# Side-chain swaps in a minibinder against an Actinomycetes permease

The target is a permease from Actinomycetes, possibly a single domain of it.

Target sequence: MTYPDAEESGVTLRCLDNRAVGIRFSDRSLVDADCAHYAVELWAPGLSSRVDGVVAWIRDADLASFLDRLVADFHGWDGARTWHTIDEDLALSAVFRSGGHVGLTWTLRPWRTFPGSWKASATIWLEAGEQLAAAASDIRHFLEGNPS

Starting minibinder sequence: SRFKVITDEEIAGMSFDEAKEVAERFGDLAREMIADGDPPSEIMTALLIQLQAVKKMLAIARARGSEELMEEVREQKRRWAGVIKLFLASQ

Predicted complex (target, then binder):
Amino acid sequence: MTYPDAEESGVTLRCLDNRAVGIRFSDRSLVDADCAHYAVELWAPGLSSRVDGVVAWIRDADLASFLDRLVADFHGWDGARTWHTIDEDLALSAVFRSGGHVGLTWTLRPWRTFPGSWKASATIWLEAGEQLAAAASDIRHFLEGNPS
Amino acid sequence: SRFKVITDEEIAGMSFDEAKEVAERFGDLAREMIADGDPPSEIMTALLIQLQAVKKMLAIARARGSEELMEEVREQKRRWAGVIKLFLASQ
């Protein structure tokens, strides 16, 4: 049985050797050619979180471009490289470890200026080469919505 | 309809301050419409006008190379994103 449209409408990344930790991008809606919003789910043992309406400016300092730069630095880097959405609802901190692993620490923090705001964070480890490149490609496809 | 649509062409002719006034006015209007339970399609129209105004501010800030104006643009982008999240939560 194949029902690819529902599963192919989003991107899921799972931590290397711990499938209980992951992030999913879904429900992308284009506002226009340059702007979209989407949902992000982040989970780990004991943690379940979701933000709807994370705002993206596509192709303008976006997540896909950030990930492509990490892929290009396949021999590694020192310290953390950071990125966040313009609304700061989603942030990413990336570290490189010897042995070719990249730790992607994702943070969700909606409603930063409202009482009762919350924050959730988890680290997803990927292999630096092919696995990270595939994640970057999948996220670019998700954000742009139309590869052709 | 609670407002008169402002066209992309009208926004394209605006100054930075004029576009900022539009962005703030339509963001406030959209929040009021959400609270009043107005039709979702009309709320989205107001949010799109707000967005186009913010895009005009961004274009001007970039053309001038002004970090001060870019900071104002970032604040307006944050405000727009907040109204979008409020709208989605209300549905």

All structures and binding changes here are computed predictions, with no measurement to confirm them.

## Helices 3 and 4 along the target's strands

Trial 1 makes the swap Leu48Phe in binder helix 3, where the leucine only grazes target Val31. Predicted binding is reduced, and the starting design remains the current lead. The variant cannot be placed reliably on the target, so its contacts are unknown. The larger, stiffer ring may fit this spot poorly.

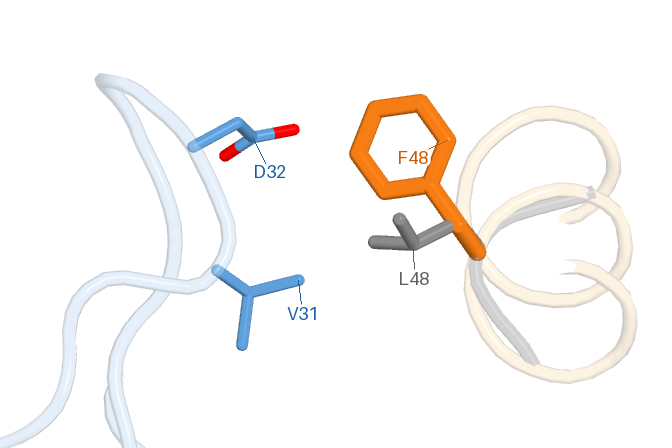
Leu48Phe laid onto the earlier design's pose, with the old side chain in gray, the new one in orange and target Val31 and Asp32 in blue. Each close-up shows one of several predicted models, with close polar atoms joined by dashes; a bond that most other predictions lack is treated as absent in the text.

Trial 2 combines Arg31Lys + Ile84Lys, in binder helices 2 and 4. Neither original residue keeps a steady contact with the target. The pair underperforms in silico and yields no dependable pose. Arg31Lys preserves the charge, so replacing a hydrophobic isoleucine with lysine is the likelier cause, though the swaps are not separated.

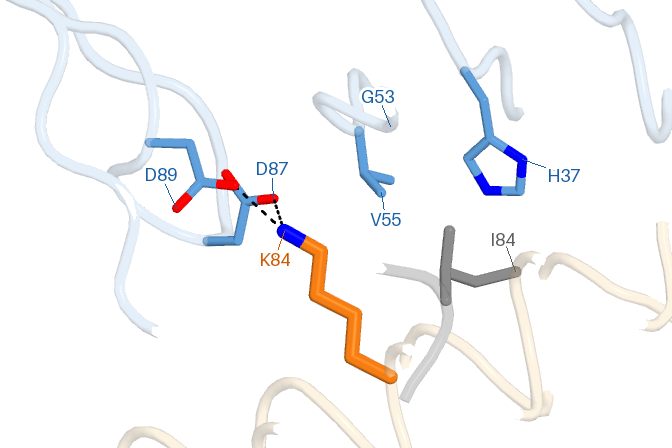
Ile84Lys with target His37, Val55, Asp87 and Asp89.

Trial 3 tests Lys55Asn + Arg78Lys. Binder Lys55 forms salt bridges with target Asp32 and Asp34 and lies against Trp57, while binder Arg78 pairs with target Glu88. The variant is predicted to bind worse, and its placement is uncertain. Asparagine is short and neutral, so lost charge pairing at position 55 is a plausible contributor.

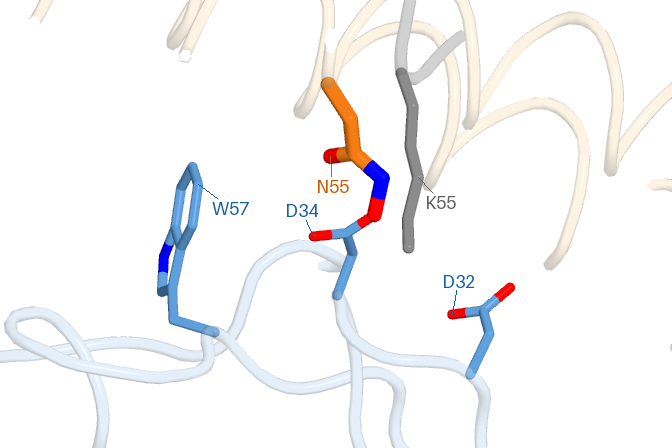
Lys55Asn with target Asp32, Asp34 and Trp57.

Trial 4 is Ile84Lys + Leu88Phe, both in helix 4. Binder Ile84 has no regular partner, and Leu88 rests on target His37. Predicted binding drops, with no trustworthy model of the contacts. Both variants carrying Lys84 have now underperformed, which hints that charge is unwelcome there, although each includes a second swap.

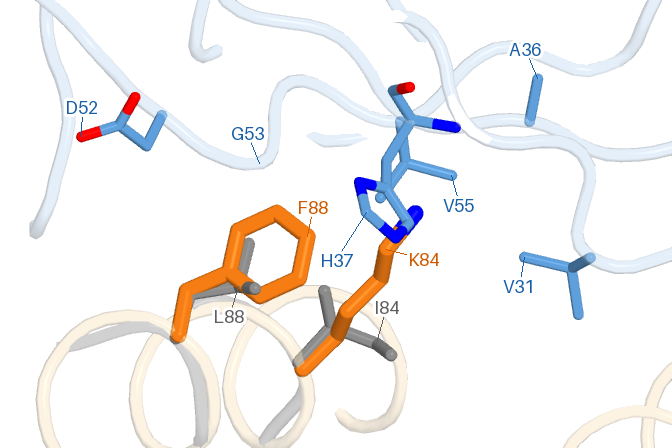
Ile84Lys + Leu88Phe overlaid on the earlier pose, with target Val31, His37, Asp52 and Val55.

Trial 5 makes Leu88Ser alone, changing the binder residue that meets target His37. It underperforms the current lead in silico. No clear binding arrangement emerges, but a small polar serine probably cannot cover the histidine ring as leucine does.

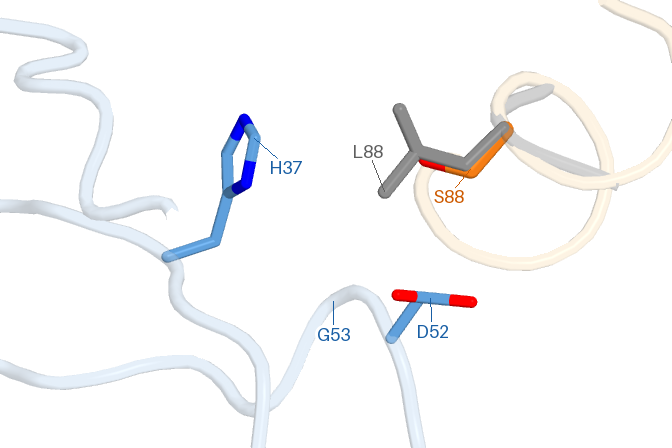
Leu88Ser overlaid on the earlier pose, with target His37, Asp52 and Gly53.

Trial 6 pairs Trp80Ile + Lys85Tyr in helix 4. Binder Trp80 covers target Val31, Cys35 and Val55, and binder Lys85 bridges to target Asp87 and Asp89 while touching Trp111. Predicted binding is reduced, and the complex is too uncertain to read. Losing either a broad aromatic surface or a positive charge beside the aspartates could account for this.

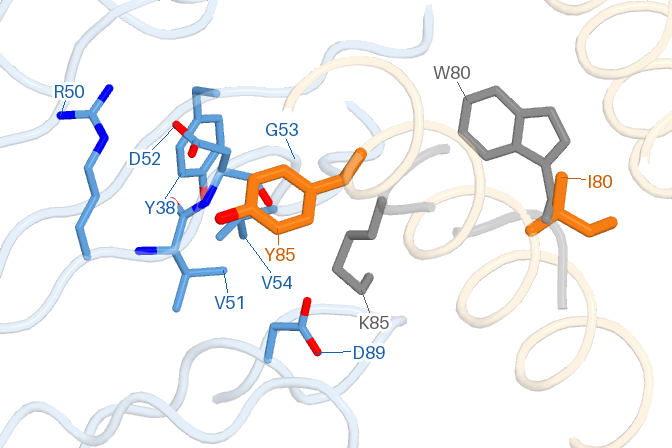
Trp80Ile + Lys85Tyr overlaid on the earlier pose, with target Tyr38, Arg50 to Val54 and Asp89.

Trial 7 changes only binder Lys55, the partner of target Asp32 and Asp34, through Lys55Leu. This design is predicted to bind worse and has no reliable pose. Leucine offers hydrocarbon surface but cannot form salt bridges. Together with trial 3, this suggests that the positive charge is what matters here.

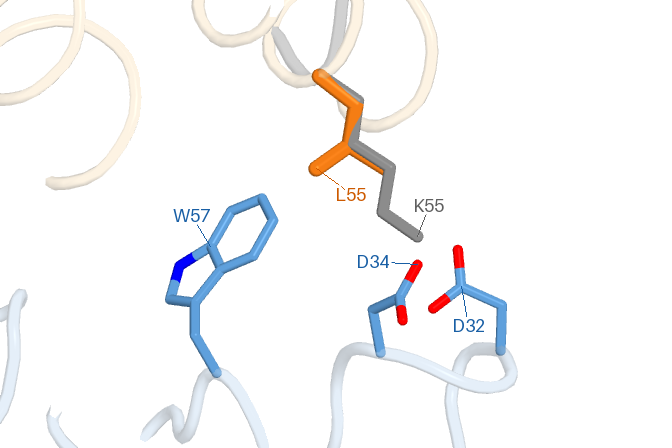
Lys55Leu overlaid on the earlier pose, with target Asp32, Asp34 and Trp57.

## The surfaces around target Trp57 and Trp111

Trial 8 introduces Trp80Phe + Gly82Phe in helix 4. Binder Trp80 sits on target Val31, Cys35 and Val55, whereas Gly82 makes no lasting contact. Predicted binding is greatly improved, and the variant becomes the current lead.

Phe80 lies against target Cys35 and Trp57, and Phe82 reaches Trp111 and Phe114 in a target loop. Binder Leu51 also gains contact with target Asp32, and binder Arg74 with target Ile86, while binder Lys85 loses its bridge to target Asp87. A ring in place of glycine plausibly buries more of the aromatic loop and steadies the helix, but the gain cannot be assigned to either swap alone.

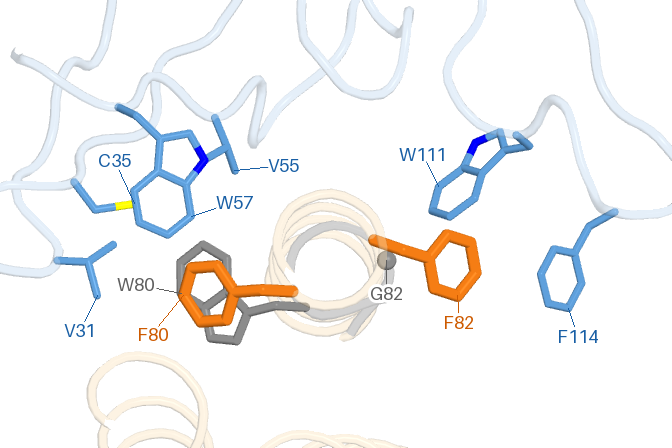
Trp80Phe + Gly82Phe with target Val31, Cys35, Val55, Trp57, Trp111 and Phe114.

Trial 9 applies Lys77Phe + Leu88Tyr. In the current lead, binder Lys77 lies along target Trp57 and Ile86 and forms a salt bridge with Asp60, and binder Leu88 touches target His37. The result is predicted to bind far worse.

Phe77 meets target Cys35, Val55, Trp57 and Ile86, while Tyr88 hydrogen-bonds to target His37 and touches Asp52 and Gly53. Nearby packing shifts, with binder Lys55 and Leu58 gaining contact with target Trp57 as binder Leu51 loses it. The added contacts may fail to repay the lost salt bridge and this rearrangement.

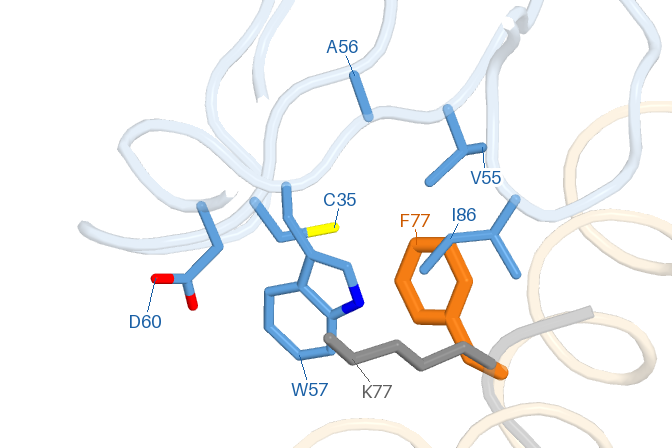
Lys77Phe with target Cys35, Val55, Trp57, Asp60 and Ile86.

Trial 10 tests Val54Leu + Ala81Met. Val54 in binder helix 3 just brushes target Trp57, and Ala81 in helix 4 fits against target Val55 and Asp87. Predicted binding falls sharply, leaving no credible pose. Since even alanine's methyl group reaches the target, methionine may be too long, although Leu54 could share the blame.

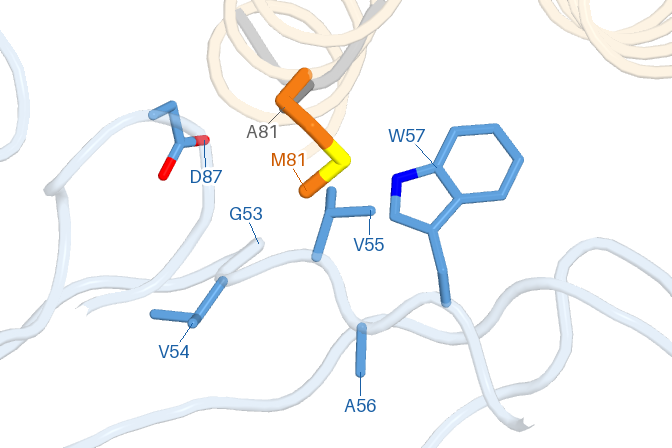
Ala81Met overlaid on the earlier pose, with target Gly53 to Trp57 and Asp87.

Trial 11 is Val54Met + Lys85Tyr. Binder Val54 is at the edge of target Trp57. Binder Lys85 pairs with target Asp89, hydrogen-bonds to the Pro110 backbone and leans on Trp111. The variant underperforms in silico.

Met54 finds no steady partner, and Tyr85 keeps only target Trp111. Contacts shift elsewhere too, including a new hydrogen bond from binder Lys77 to the backbone of target Val55. Losing the polar interactions of Lys85 seems the likeliest cost, in keeping with trial 6.

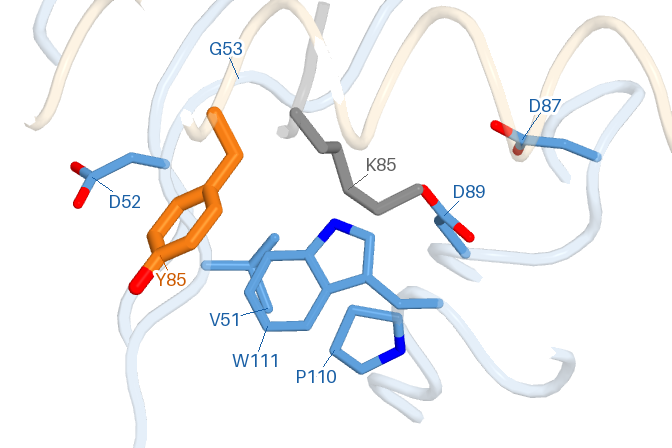
Lys85Tyr with target Asp87, Asp89, Pro110 and Trp111.

Trial 12 makes Ile84Phe + Ala89Tyr toward the end of helix 4. In the current lead, binder Ile84 touches target His37 and Val55, and binder Ala89 touches target Trp111. Predicted binding is improved, and both swaps are carried forward.

Phe84 spans target Val31 and His37. Tyr89 retains target Trp111, lies against Asp52 and hydrogen-bonds to that residue's backbone. The larger side chains appear to fill available space while sparing the binder's lysines, though their separate contributions are unknown.

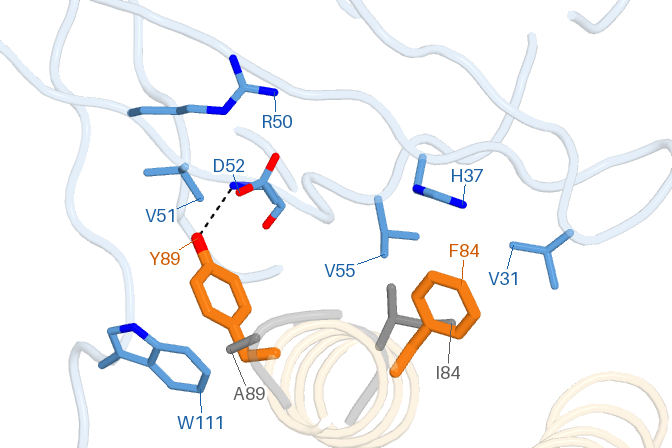
Ile84Phe + Ala89Tyr with target Val31, His37, Asp52, Val55 and Trp111.

## The target's acidic residues and nearby loops

Trial 13 combines Lys55Tyr + Arg78Val. Binder Lys55 still pairs with target Asp32 and Asp34, and binder Arg78 now rests on target Ile86. The design underperforms by a wide margin in silico, and its position on the target is unresolved. As in trials 3 and 7, removing the charge at 55 is a likely cost. Valine, short and poorly suited to helices, may add to it.

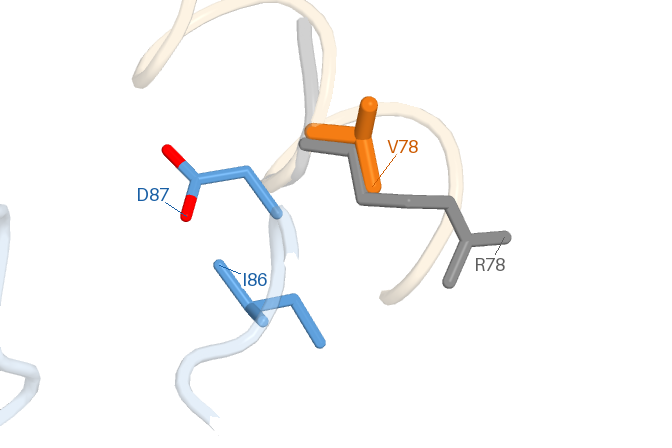
Arg78Val overlaid on the earlier pose, with target Ile86 and Asp87.

Trial 14 makes Leu58Asp in binder helix 3, where the leucine has only marginal contact with target Asp60. The variant is predicted to bind better and becomes the current lead.

Asp58 sits near the like charge of target Asp60, which would normally repel it, so the direct contact does not explain the result. Elsewhere, binder Arg78 gains packing against target Asp87 and binder Phe80 against target Trp57, while binder Lys85 loses packing on target Asp89 but keeps the salt bridge. The benefit may be indirect.

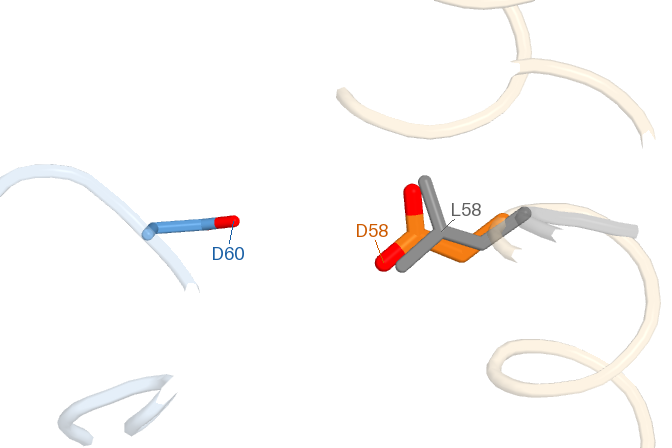
Leu58Asp with target Asp60.

Trial 15 tests Ser41Ala + Lys85Arg. Ser41 in binder helix 3 has no consistent target contact, while binder Lys85 engages target Asp89, Pro110 and Trp111. Predicted binding is essentially unchanged, so neither swap is kept.

Ala41 likewise finds no partner. Arg85 holds the lysine's partners and adds a salt bridge to target Asp87, contact with Val51 and hydrogen bonds to the backbones of Asp52 and Gly53. Either positive residue seems to serve, and the extra polar bonds may only offset the cost of shedding water.

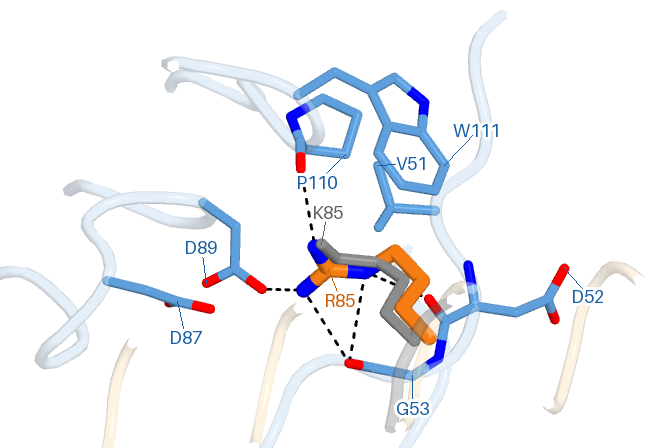
Lys85Arg with target Asp52, Gly53, Asp87, Asp89, Pro110 and Trp111.

Trial 16 makes Leu86Val in binder helix 4, where the leucine skims target Trp111. The variant performs about the same in silico, and the current lead stands. Val86 does settle against the tryptophan, but this contact apparently adds little.

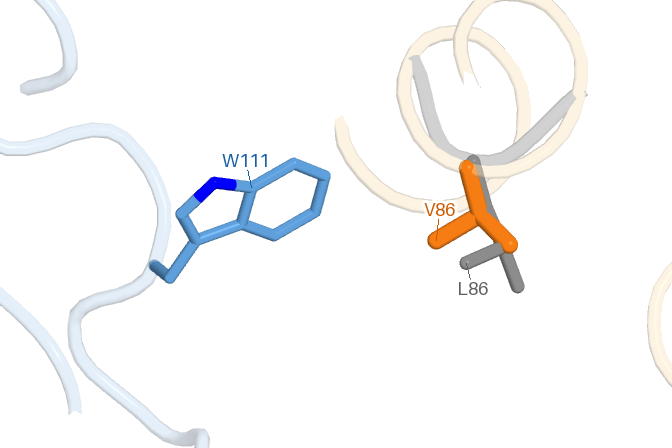
Leu86Val with target Trp111.

Trial 17 pairs Lys77Leu + Phe84Val. Binder Lys77 touches target Trp57 and Ile86 and bridges to Asp60, and binder Phe84 covers target Val31 and His37. Predicted binding is reduced.

Leu77 keeps the packing but loses the salt bridge, and Val84 holds target His37 while trading Val31 for Val55. Among other shifts, binder Leu51 and Val54 come away from target Trp57. Both the missing charge and the smaller side chain at 84 could contribute.

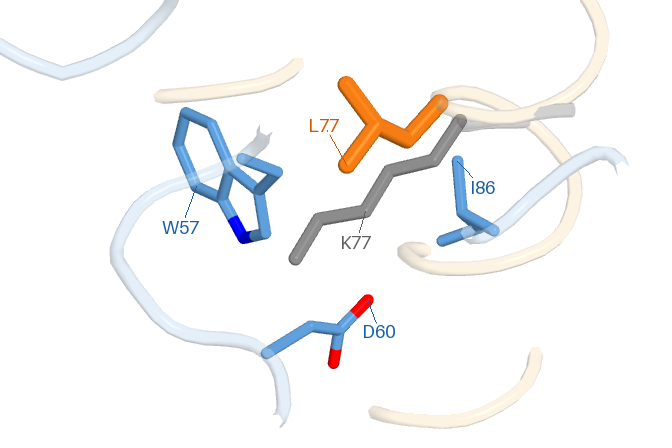
Lys77Leu with target Trp57, Asp60 and Ile86.

Trial 18 makes Lys77Tyr alone, replacing the binder lysine that contacts target Trp57, Ile86 and Asp60. It is predicted to bind far worse. Tyr77 still touches the tryptophan and isoleucine, but the salt bridge is gone. Binder Leu51 also loses target Asp32, and binder Val54 loses target Trp57.

Phenylalanine, leucine and tyrosine at 77 all preserve packing, and all appear in designs that underperform in silico. This points to the charge pair with target Asp60 as the lysine's key contribution.

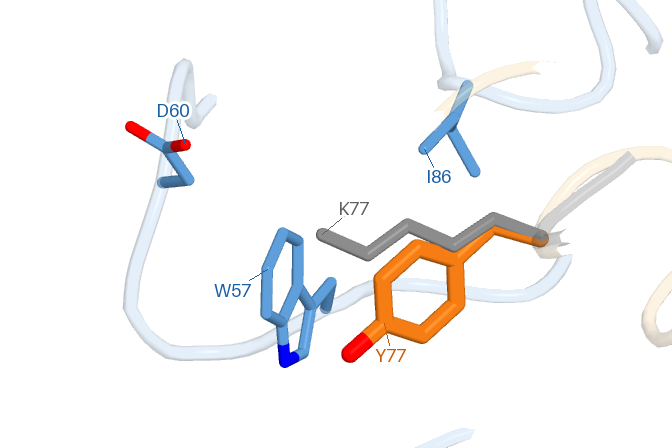
Lys77Tyr with target Trp57, Asp60 and Ile86.

## The whole interface

The best design comes from trial 14 and carries Leu58Asp + Trp80Phe + Gly82Phe + Ile84Phe + Ala89Tyr. It is predicted to bind far better than the start, with a confidently modelled interface.

Final sequence: SRFKVITDEEIAGMSFDEAKEVAERFGDLAREMIADGDPPSEIMTALLIQLQAVKKMDAIARARGSEELMEEVREQKRRFAFVFKLFLYSQ

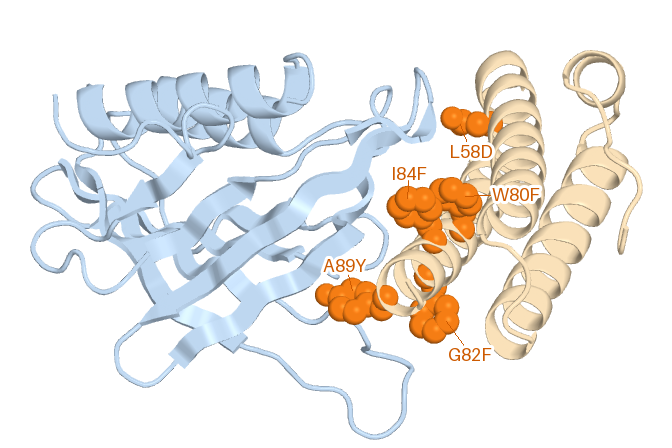
The final complex, with the target in pale blue, the binder in pale orange and side chains that differ from the start as orange spheres.

The predictions favor a binder whose helices 3 and 4 bring positive charges to the target's aspartates. Binder Lys55 pairs with target Asp32 and Asp34, binder Lys77 with target Asp60, and lysine or arginine at binder position 85 with target Asp89. Binder Leu51, Gln52 and Arg62 also contact the target but are never varied. Aspartate is favored over leucine at 58, for unclear reasons.

Around these charges, the predictions favor aromatic rings on helix 4: Phe80 on target Trp57, Phe82 on target Trp111 and Phe114, Phe84 on target Val31 and His37, and Tyr89 on target Asp52 and Trp111. The evidence for these comes from paired swaps. Keeping leucine at binder positions 48 and 88 is also favored, as is, more tentatively, a small residue at 81.

The models argue against neutral replacements for the binder's lysines at 55, 77 and 85, against serine at 88, and probably against lysine at 84 or a bulky ring at 88. Added packing is predicted to help most where it reaches open target surface and leaves the key salt bridges in place.